User: Here is the target, L-rhamnose mutarotase from an Acidobacteriota bacterium: MSKTYNIKRFGNVIELKADKLEEYKALHSDSHPGVRHLLTKHNIKNYSIFLHQFDDGKYFLFSYFEYVGLDFDRDMEQLKTDPENQRWWELTDPCQIPLKNRQPDEQWSQMEEVYHND
And here is the starting nanobody: QVQLQESGGGLVQAGGSLRLSCAASGTILSDRQVGWYRQAPGKEREFVATIDSGGDTDYADSVKGRFTISRDNAKNTVYLQMNSLKPEDTAVYYCAVLLSGFFGVPSIVRYWGQGTQVTVSS
Where do they meet?

Model: All structures and effects on binding here are a prediction model's estimates, not measurements. Numbering is sequential along each chain, not an antibody scheme.

The binder's CDR3 loop places Phe102 and Phe103 in a pocket lined by target Ile44, Tyr47, Phe65, Trp89 and Trp108. Binder Leu99, Arg110 and Tyr111 gather at the helix bearing target Glu90. CDR1 meets target Lys17, Glu90 and Pro94, while CDR2 lies along the target loop from Gln96 to Pro104. Each variant is compared with the parent, the best design so far.

User: What does L99Q/S100H do?

Model: Predicted affinity decreases. Binder Leu99 rests against target Gln86, Trp89 and Glu90, whereas glutamine keeps only Trp89. Binder His100 hydrogen-bonds to target Asp93, replacing the serine's backbone bond, and touches Trp89 and Gln107. Binder Arg32 also rearranges. Poorer packing along the helix may be responsible, but neither change is isolated.

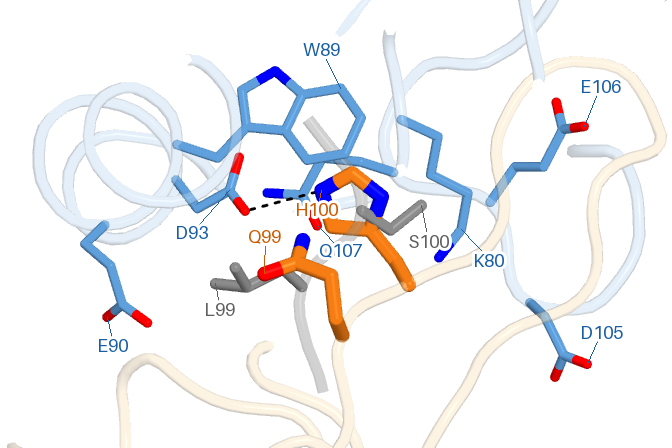
L99Q/S100H near target Trp89, Glu90 and Asp93, with old side chains gray, new ones orange and target residues blue. Only one of the repeated predictions is pictured each time, with dashes for its possible hydrogen bonds; the text counts only contacts that most of the models share.

User: What about F103L?

Model: Predicted affinity is about the same, and the parent stays. Binder Phe103 touches target Phe10, Asn12, Phe65, Trp108 and Gln110, while leucine retains only Phe65. The ring's additional contacts apparently contribute little.

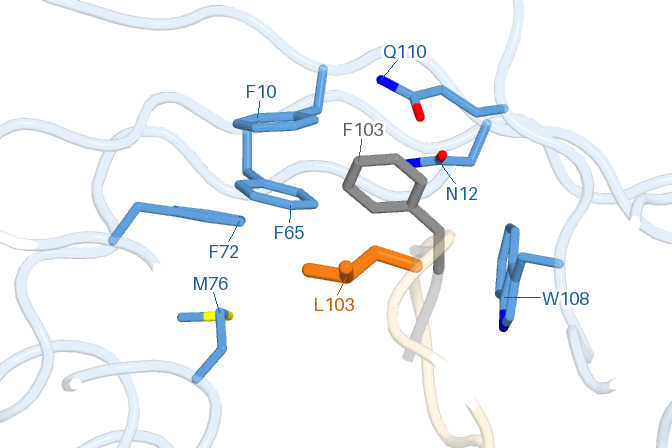
F103L among target Phe10, Asn12, Phe65 and Trp108.

User: And R32F, in CDR1?

Model: It gives a predicted gain and becomes the parent. Binder Arg32 lies against target Glu90 and Pro94, hydrogen-bonding to the Glu90 backbone. Phenylalanine gives up that bond, keeps both packing contacts and adds target Asp93. A flat ring probably covers this helical surface better than a flexible charged chain, since even acidic residues offer carbon atoms to pack against.

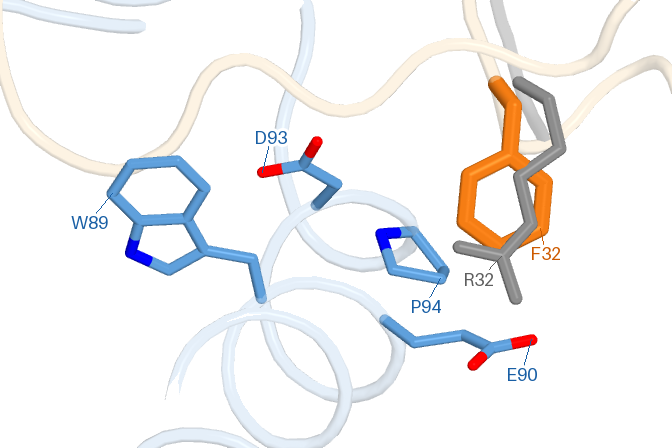
R32F beside target Glu90, Asp93 and Pro94.

User: How does F32N/G101Y fare?

Model: This variant is far less likely to bind, by the model. It cannot be placed reliably, so its contacts are unknown. It removes the binder's ring at 32 and enlarges Gly101, whose backbone bonds to target Trp108. Tyrosine may not fit there, though either change could contribute.

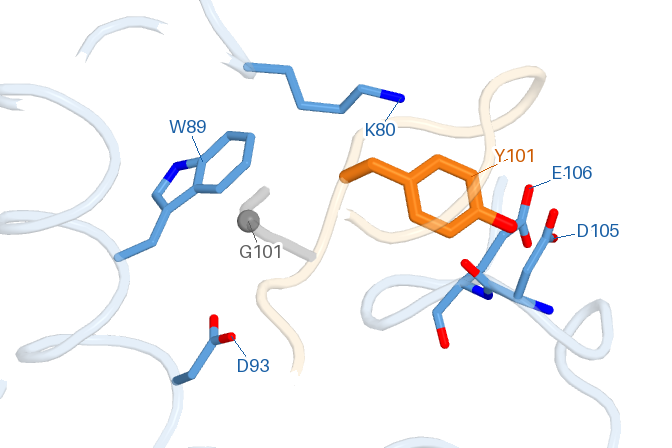
G101Y laid onto the parent's pose, near target Trp89, Asp93 and Asp105.

User: What happens with V105I?

Model: Predicted affinity holds level, so valine stays. Both side chains touch target Met76 and Lys80, and the extra methyl group finds no new partner. A backbone bond between binder Ser107 and target Asp105 disappears at no evident cost.

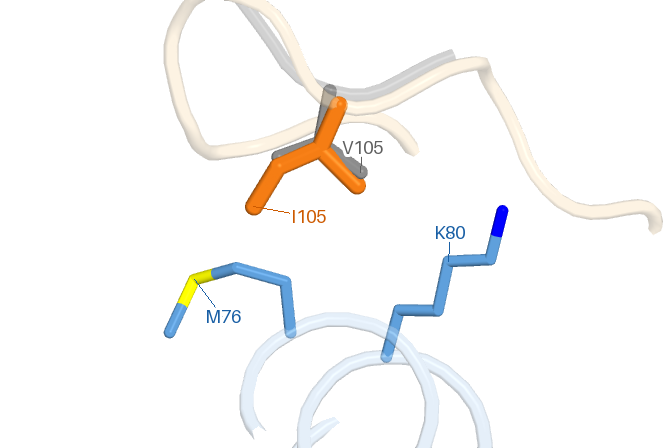
V105I beside target Met76 and Lys80.

User: What does F103L do on the parent carrying Phe32?

Model: There is essentially no predicted difference, and the change is not kept. In this parent, binder Phe103 leans only on target Phe65, as does leucine, so either hydrophobic side chain seems adequate. Elsewhere, binder Asp58 picks up contact with target Pro104.

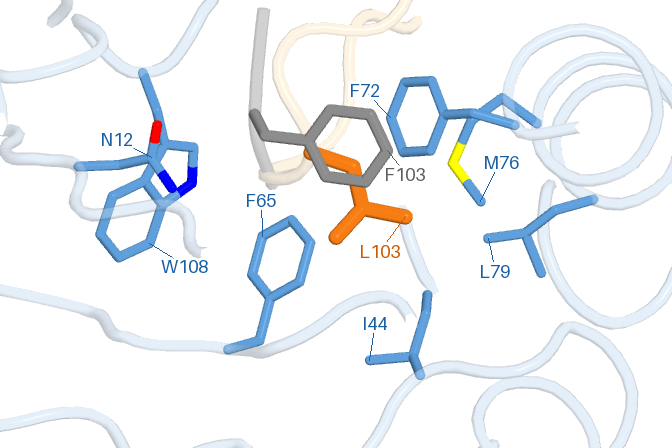
F103L with target Ile44, Phe65 and Trp108.

User: And S100T/G101L?

Model: Predicted affinity is much lower, and no dependable arrangement of the complex emerges. In the parent, the backbones of binder Ser100 and Gly101 bond to target Asp93 and Trp108, respectively. Glycine permits close approach and unusual backbone angles, which this loop may need. That fits both of its replacements, although each comes with a second change.

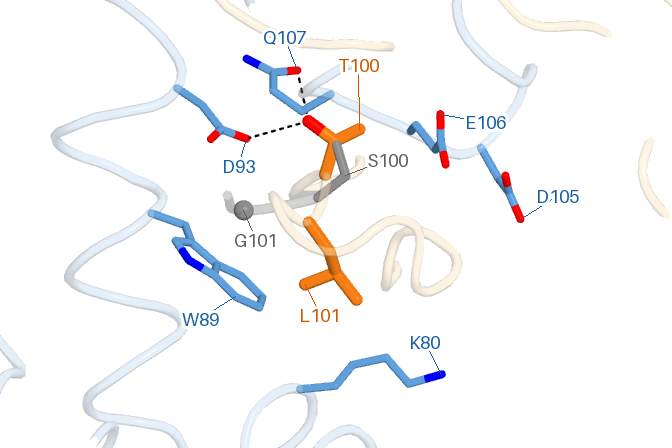
S100T/G101L near target Trp89, Asp93 and Gln107.

User: What comes of F102E/F103L?

Model: Predicted affinity increases, and both changes carry forward. Binder Phe102 sits among target Ile44, Tyr47, Phe65, Leu79, Trp89 and Trp108. Glutamate instead hydrogen-bonds to target Tyr24, His28 and Trp88, with a backbone bond to Tyr47. Binder Leu103 now contacts target Leu39, Ile44 and Tyr47 as well as Phe65.

Burying a carboxylate is usually costly, but this pocket offers hydrogen-bond donors that plausibly compensate. Since F103L alone is neutral, the gain points to glutamate, perhaps helped by leucine taking over the vacated hydrophobic surface.

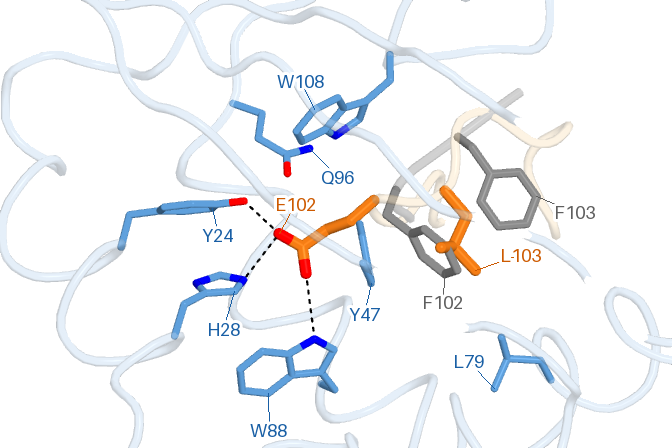
F102E/F103L with target Tyr24, His28, Tyr47 and Trp88.

User: What about I108V?

Model: Predicted affinity barely moves, and the parent keeps isoleucine. Binder Ile108 touches target Lys80 and Thr81, while the shorter valine reaches only Lys80. The Thr81 contact seems dispensable, though a new salt bridge from binder Asp56 to target Lys100 could offset its loss.

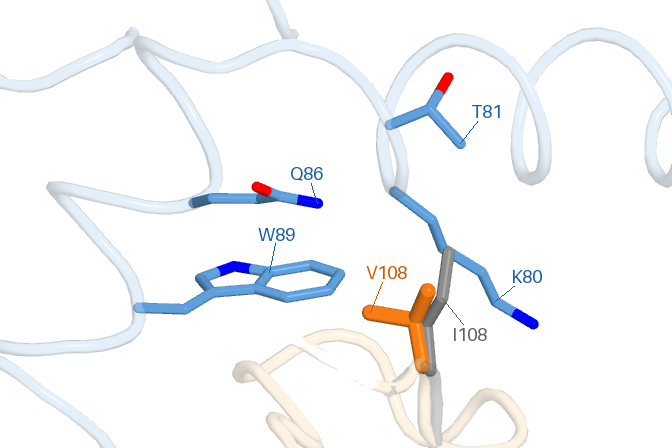
I108V beside target Lys80 and Thr81.

User: How does D31T/I108D compare?

Model: It is a predicted loss. Binder Thr31 still touches target Pro94 but lacks the aspartate's salt bridge to target Lys17. Binder Asp108 keeps target Lys80 and loses Thr81. Valine loses that contact harmlessly, so the missing bridge or the new charge at 108 is a likelier cause. The salt bridge from binder Asp58 to target Arg102 also goes.

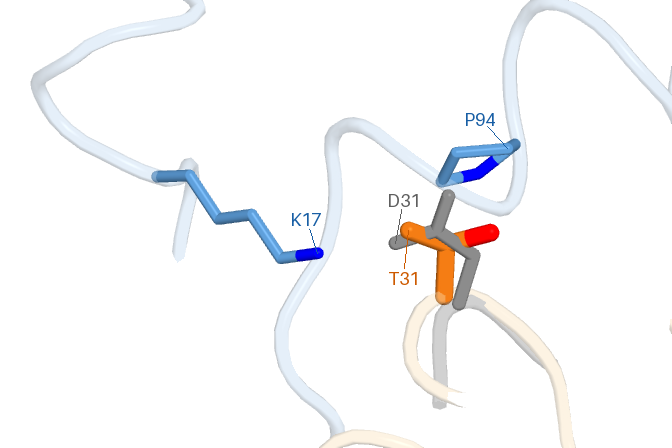
D31T beside target Lys17 and Pro94.

User: And D31G/S100L?

Model: Predicted affinity is lower. Binder Gly31 only grazes the target, giving up the Lys17 salt bridge and the packing against Pro94. Binder Leu100 preserves the backbone bond to target Asp93 and still touches Gln107, but cannot replace serine's hydrogen bond to it. Binder Asp58 again loses its bridge. Any of these polar losses could matter.

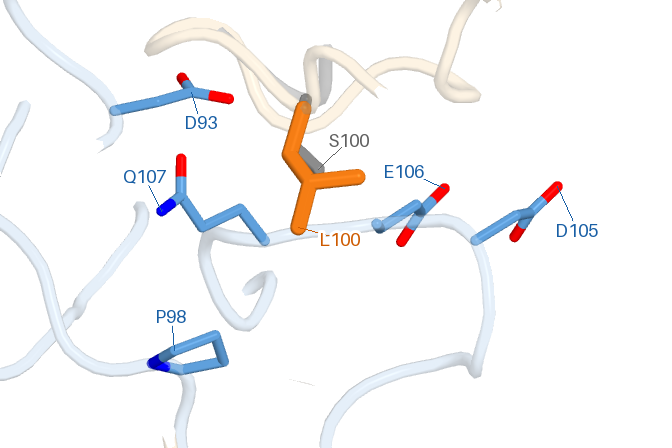
S100L near target Asp93 and Gln107.

User: What does D31W/L99N do?

Model: It is predicted to destabilize the complex greatly. Binder Trp31 keeps target Pro94 without the bridge to Lys17. Binder Asn99 bonds to the backbone of target Gln86 but packs only against Trp89, where leucine also covers Gln86 and Glu90. In the pocket, binder Glu102 loses its bond to target Trp88, suggesting that the disturbance spreads.

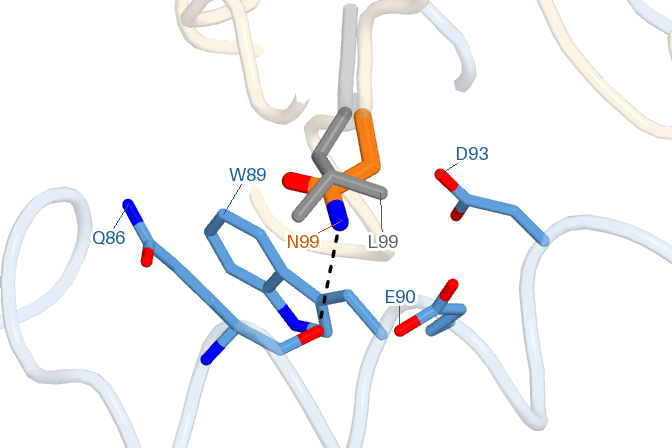
L99N against target Gln86, Trp89 and Glu90.

User: What about E102L/Y111R?

Model: Predicted affinity decreases sharply. Binder Leu102 touches only target Tyr47, forfeiting the hydrogen bonds to Tyr24, His28 and Trp88. Binder Tyr111 bonds to and rests on target Glu90, whereas arginine finds no lasting contact despite its complementary charge. Two apparent anchors go together, so their shares cannot be separated.

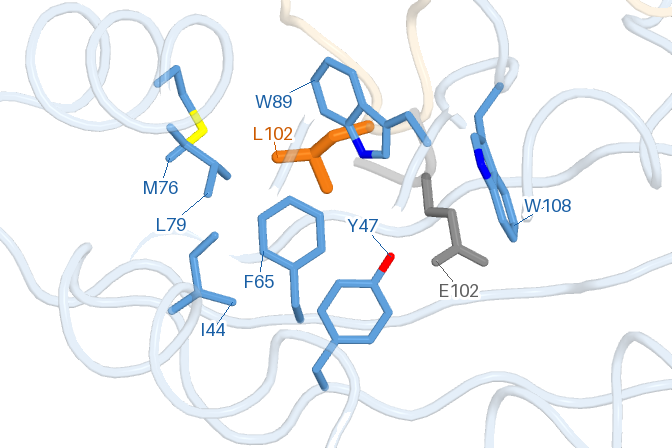
E102L among target Ile44, Tyr47, Phe65 and Trp108.

User: How does S100P fare?

Model: The predicted loss is large. Proline touches target Glu106 and Gln107 but loses serine's hydrogen bonds to Asp93 and Gln107. Neighboring binder Gly101 also loses its bond to target Trp108. Proline has no backbone NH and restricts the chain's shape, which probably suits it poorly to a segment that binds through its backbone.

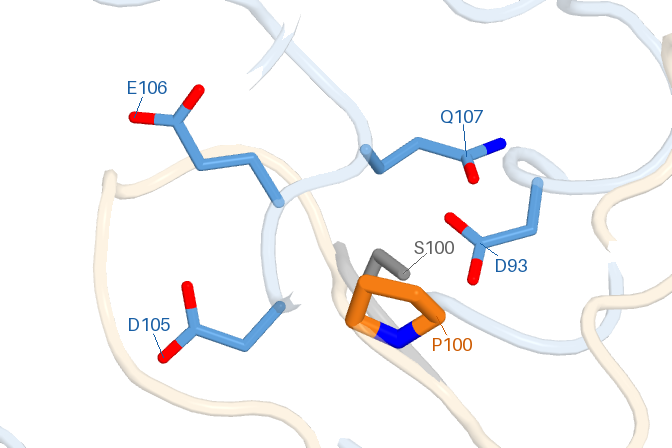
S100P near target Asp93, Glu106 and Gln107.

User: And L99Y?

Model: Predicted affinity is far lower. Tyrosine keeps target Gln86 and Glu90, even adding a hydrogen bond to Glu90, but loses Trp89. Binder Tyr111 stops packing against target Glu90, and binder Val105 leaves target Phe72. Leucine's size and nonpolar shape seem to matter more here than an extra hydrogen bond.

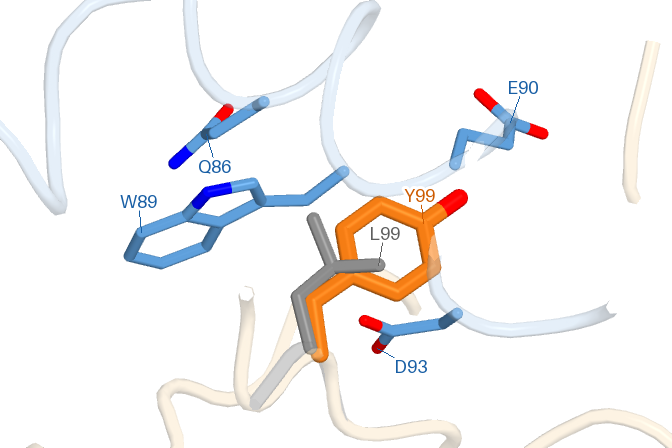
L99Y beside target Gln86, Trp89 and Glu90.

User: What happens with L99N/R110K?

Model: By the model, this variant is much less likely to bind. Binder Asn99 retains only target Trp89 from leucine's contacts. Binder Lys110 preserves arginine's salt bridge to target Glu90 and bonds to the Gln86 backbone. That makes the loss of leucine the likelier cause, though lysine is never tried alone.

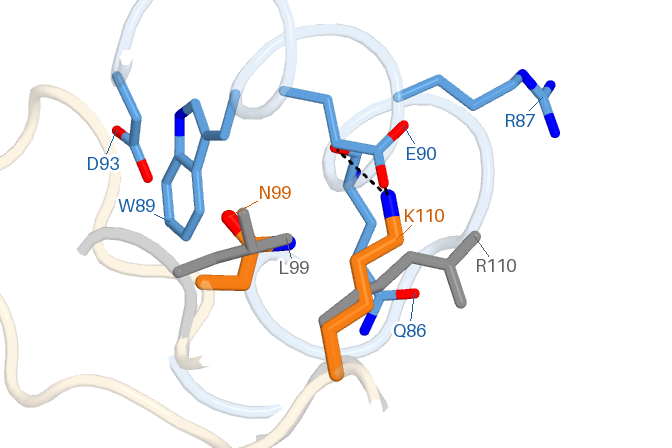
L99N/R110K near target Gln86, Trp89 and Glu90.

User: What about R110E?

Model: It is predicted to destabilize the complex severely. Binder Arg110 touches target Gln86 and forms a salt bridge with Glu90. Glutamate puts a negative charge beside that same carboxylate, presumably turning attraction into repulsion. Binder Tyr111 loses its packing there too.

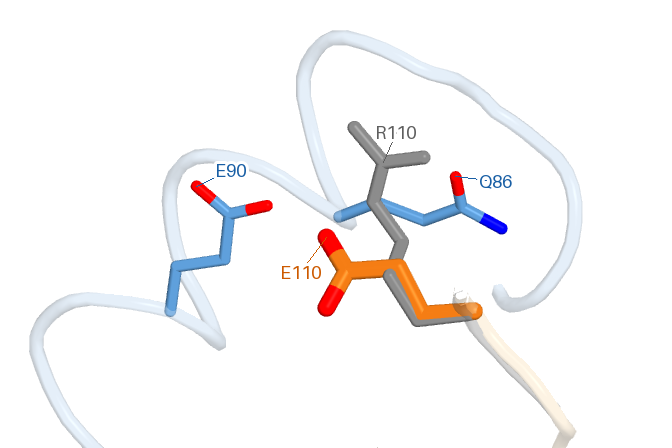
R110E beside target Gln86 and Glu90.

User: And D56G, in CDR2?

Model: Predicted affinity is higher, making this the parent. Binder Asp56 only brushes target Leu99, Lys100 and Arg102, and glycine has just a faint contact with Arg102. Nothing new forms, so the contacts do not explain the gain. Glycine might relax the CDR2 turn, but that is conjecture.

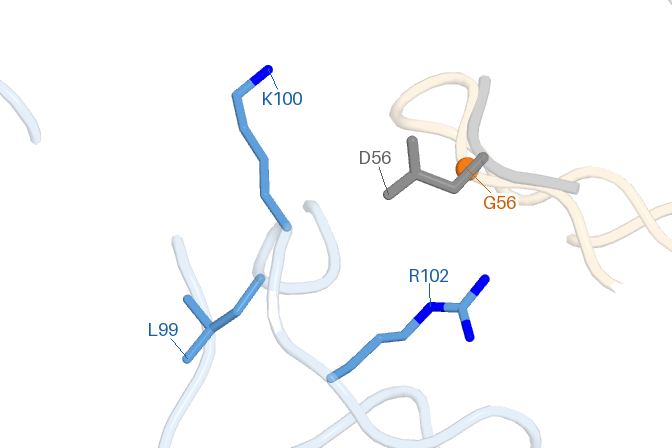
D56G near target Leu99, Lys100 and Arg102.

User: What does V105I do on this parent?

Model: Predicted affinity is practically unchanged, so valine remains. Either residue lies against target Phe72, Met76 and Lys80, and binder Glu102 adds packing with target Tyr24. The patch appears to accept the larger side chain without rewarding it.

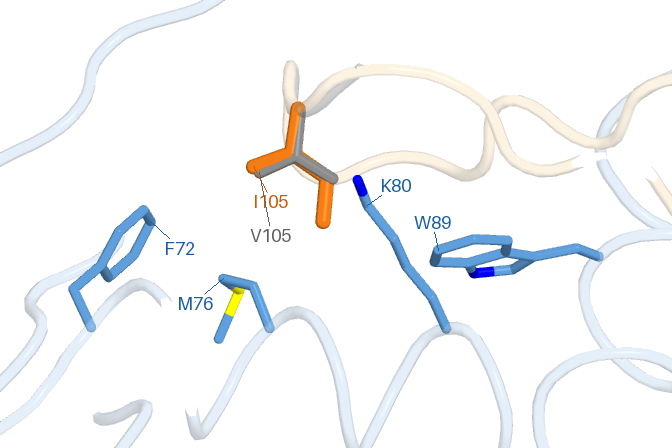
V105I with target Phe72, Met76 and Lys80.

User: Which design is best overall?

Model: The one carrying R32F/D56G/F102E/F103L, with a confidently modelled interface and much higher predicted affinity than the start: QVQLQESGGGLVQAGGSLRLSCAASGTILSDFQVGWYRQAPGKEREFVATIDSGGGTDYADSVKGRFTISRDNAKNTVYLQMNSLKPEDTAVYYCAVLLSGELGVPSIVRYWGQGTQVTVSS

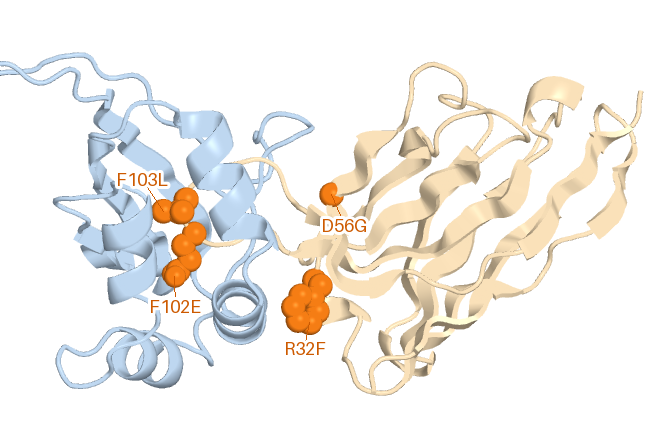
The whole final complex, with the target pale blue, the binder pale orange and side chains that differ from the start as orange spheres.

User: What does this target want from a binder?

Model: In the pocket, the predictions favor glutamate at binder position 102, reaching target Tyr24, His28 and Trp88, beside a hydrophobic residue such as leucine at 103. Binder Ser100 and Gly101 supply backbone bonds to target Asp93 and Trp108.

Along the target helix, they favor an aromatic ring at binder position 32, leucine at 99 and a positive charge at 110 facing target Glu90, with binder Tyr111 retained. At the edges, they favor glycine at binder position 56 and probably aspartate at 31, paired with target Lys17. Binder positions 105 and 108 accept valine or isoleucine.

The clearest things to avoid in the binder are proline at 100, tyrosine at 99 and a negative charge at 110. Paired changes also argue, less directly, against bulk at 100 or 101, amide side chains at 99 and leucine at 102.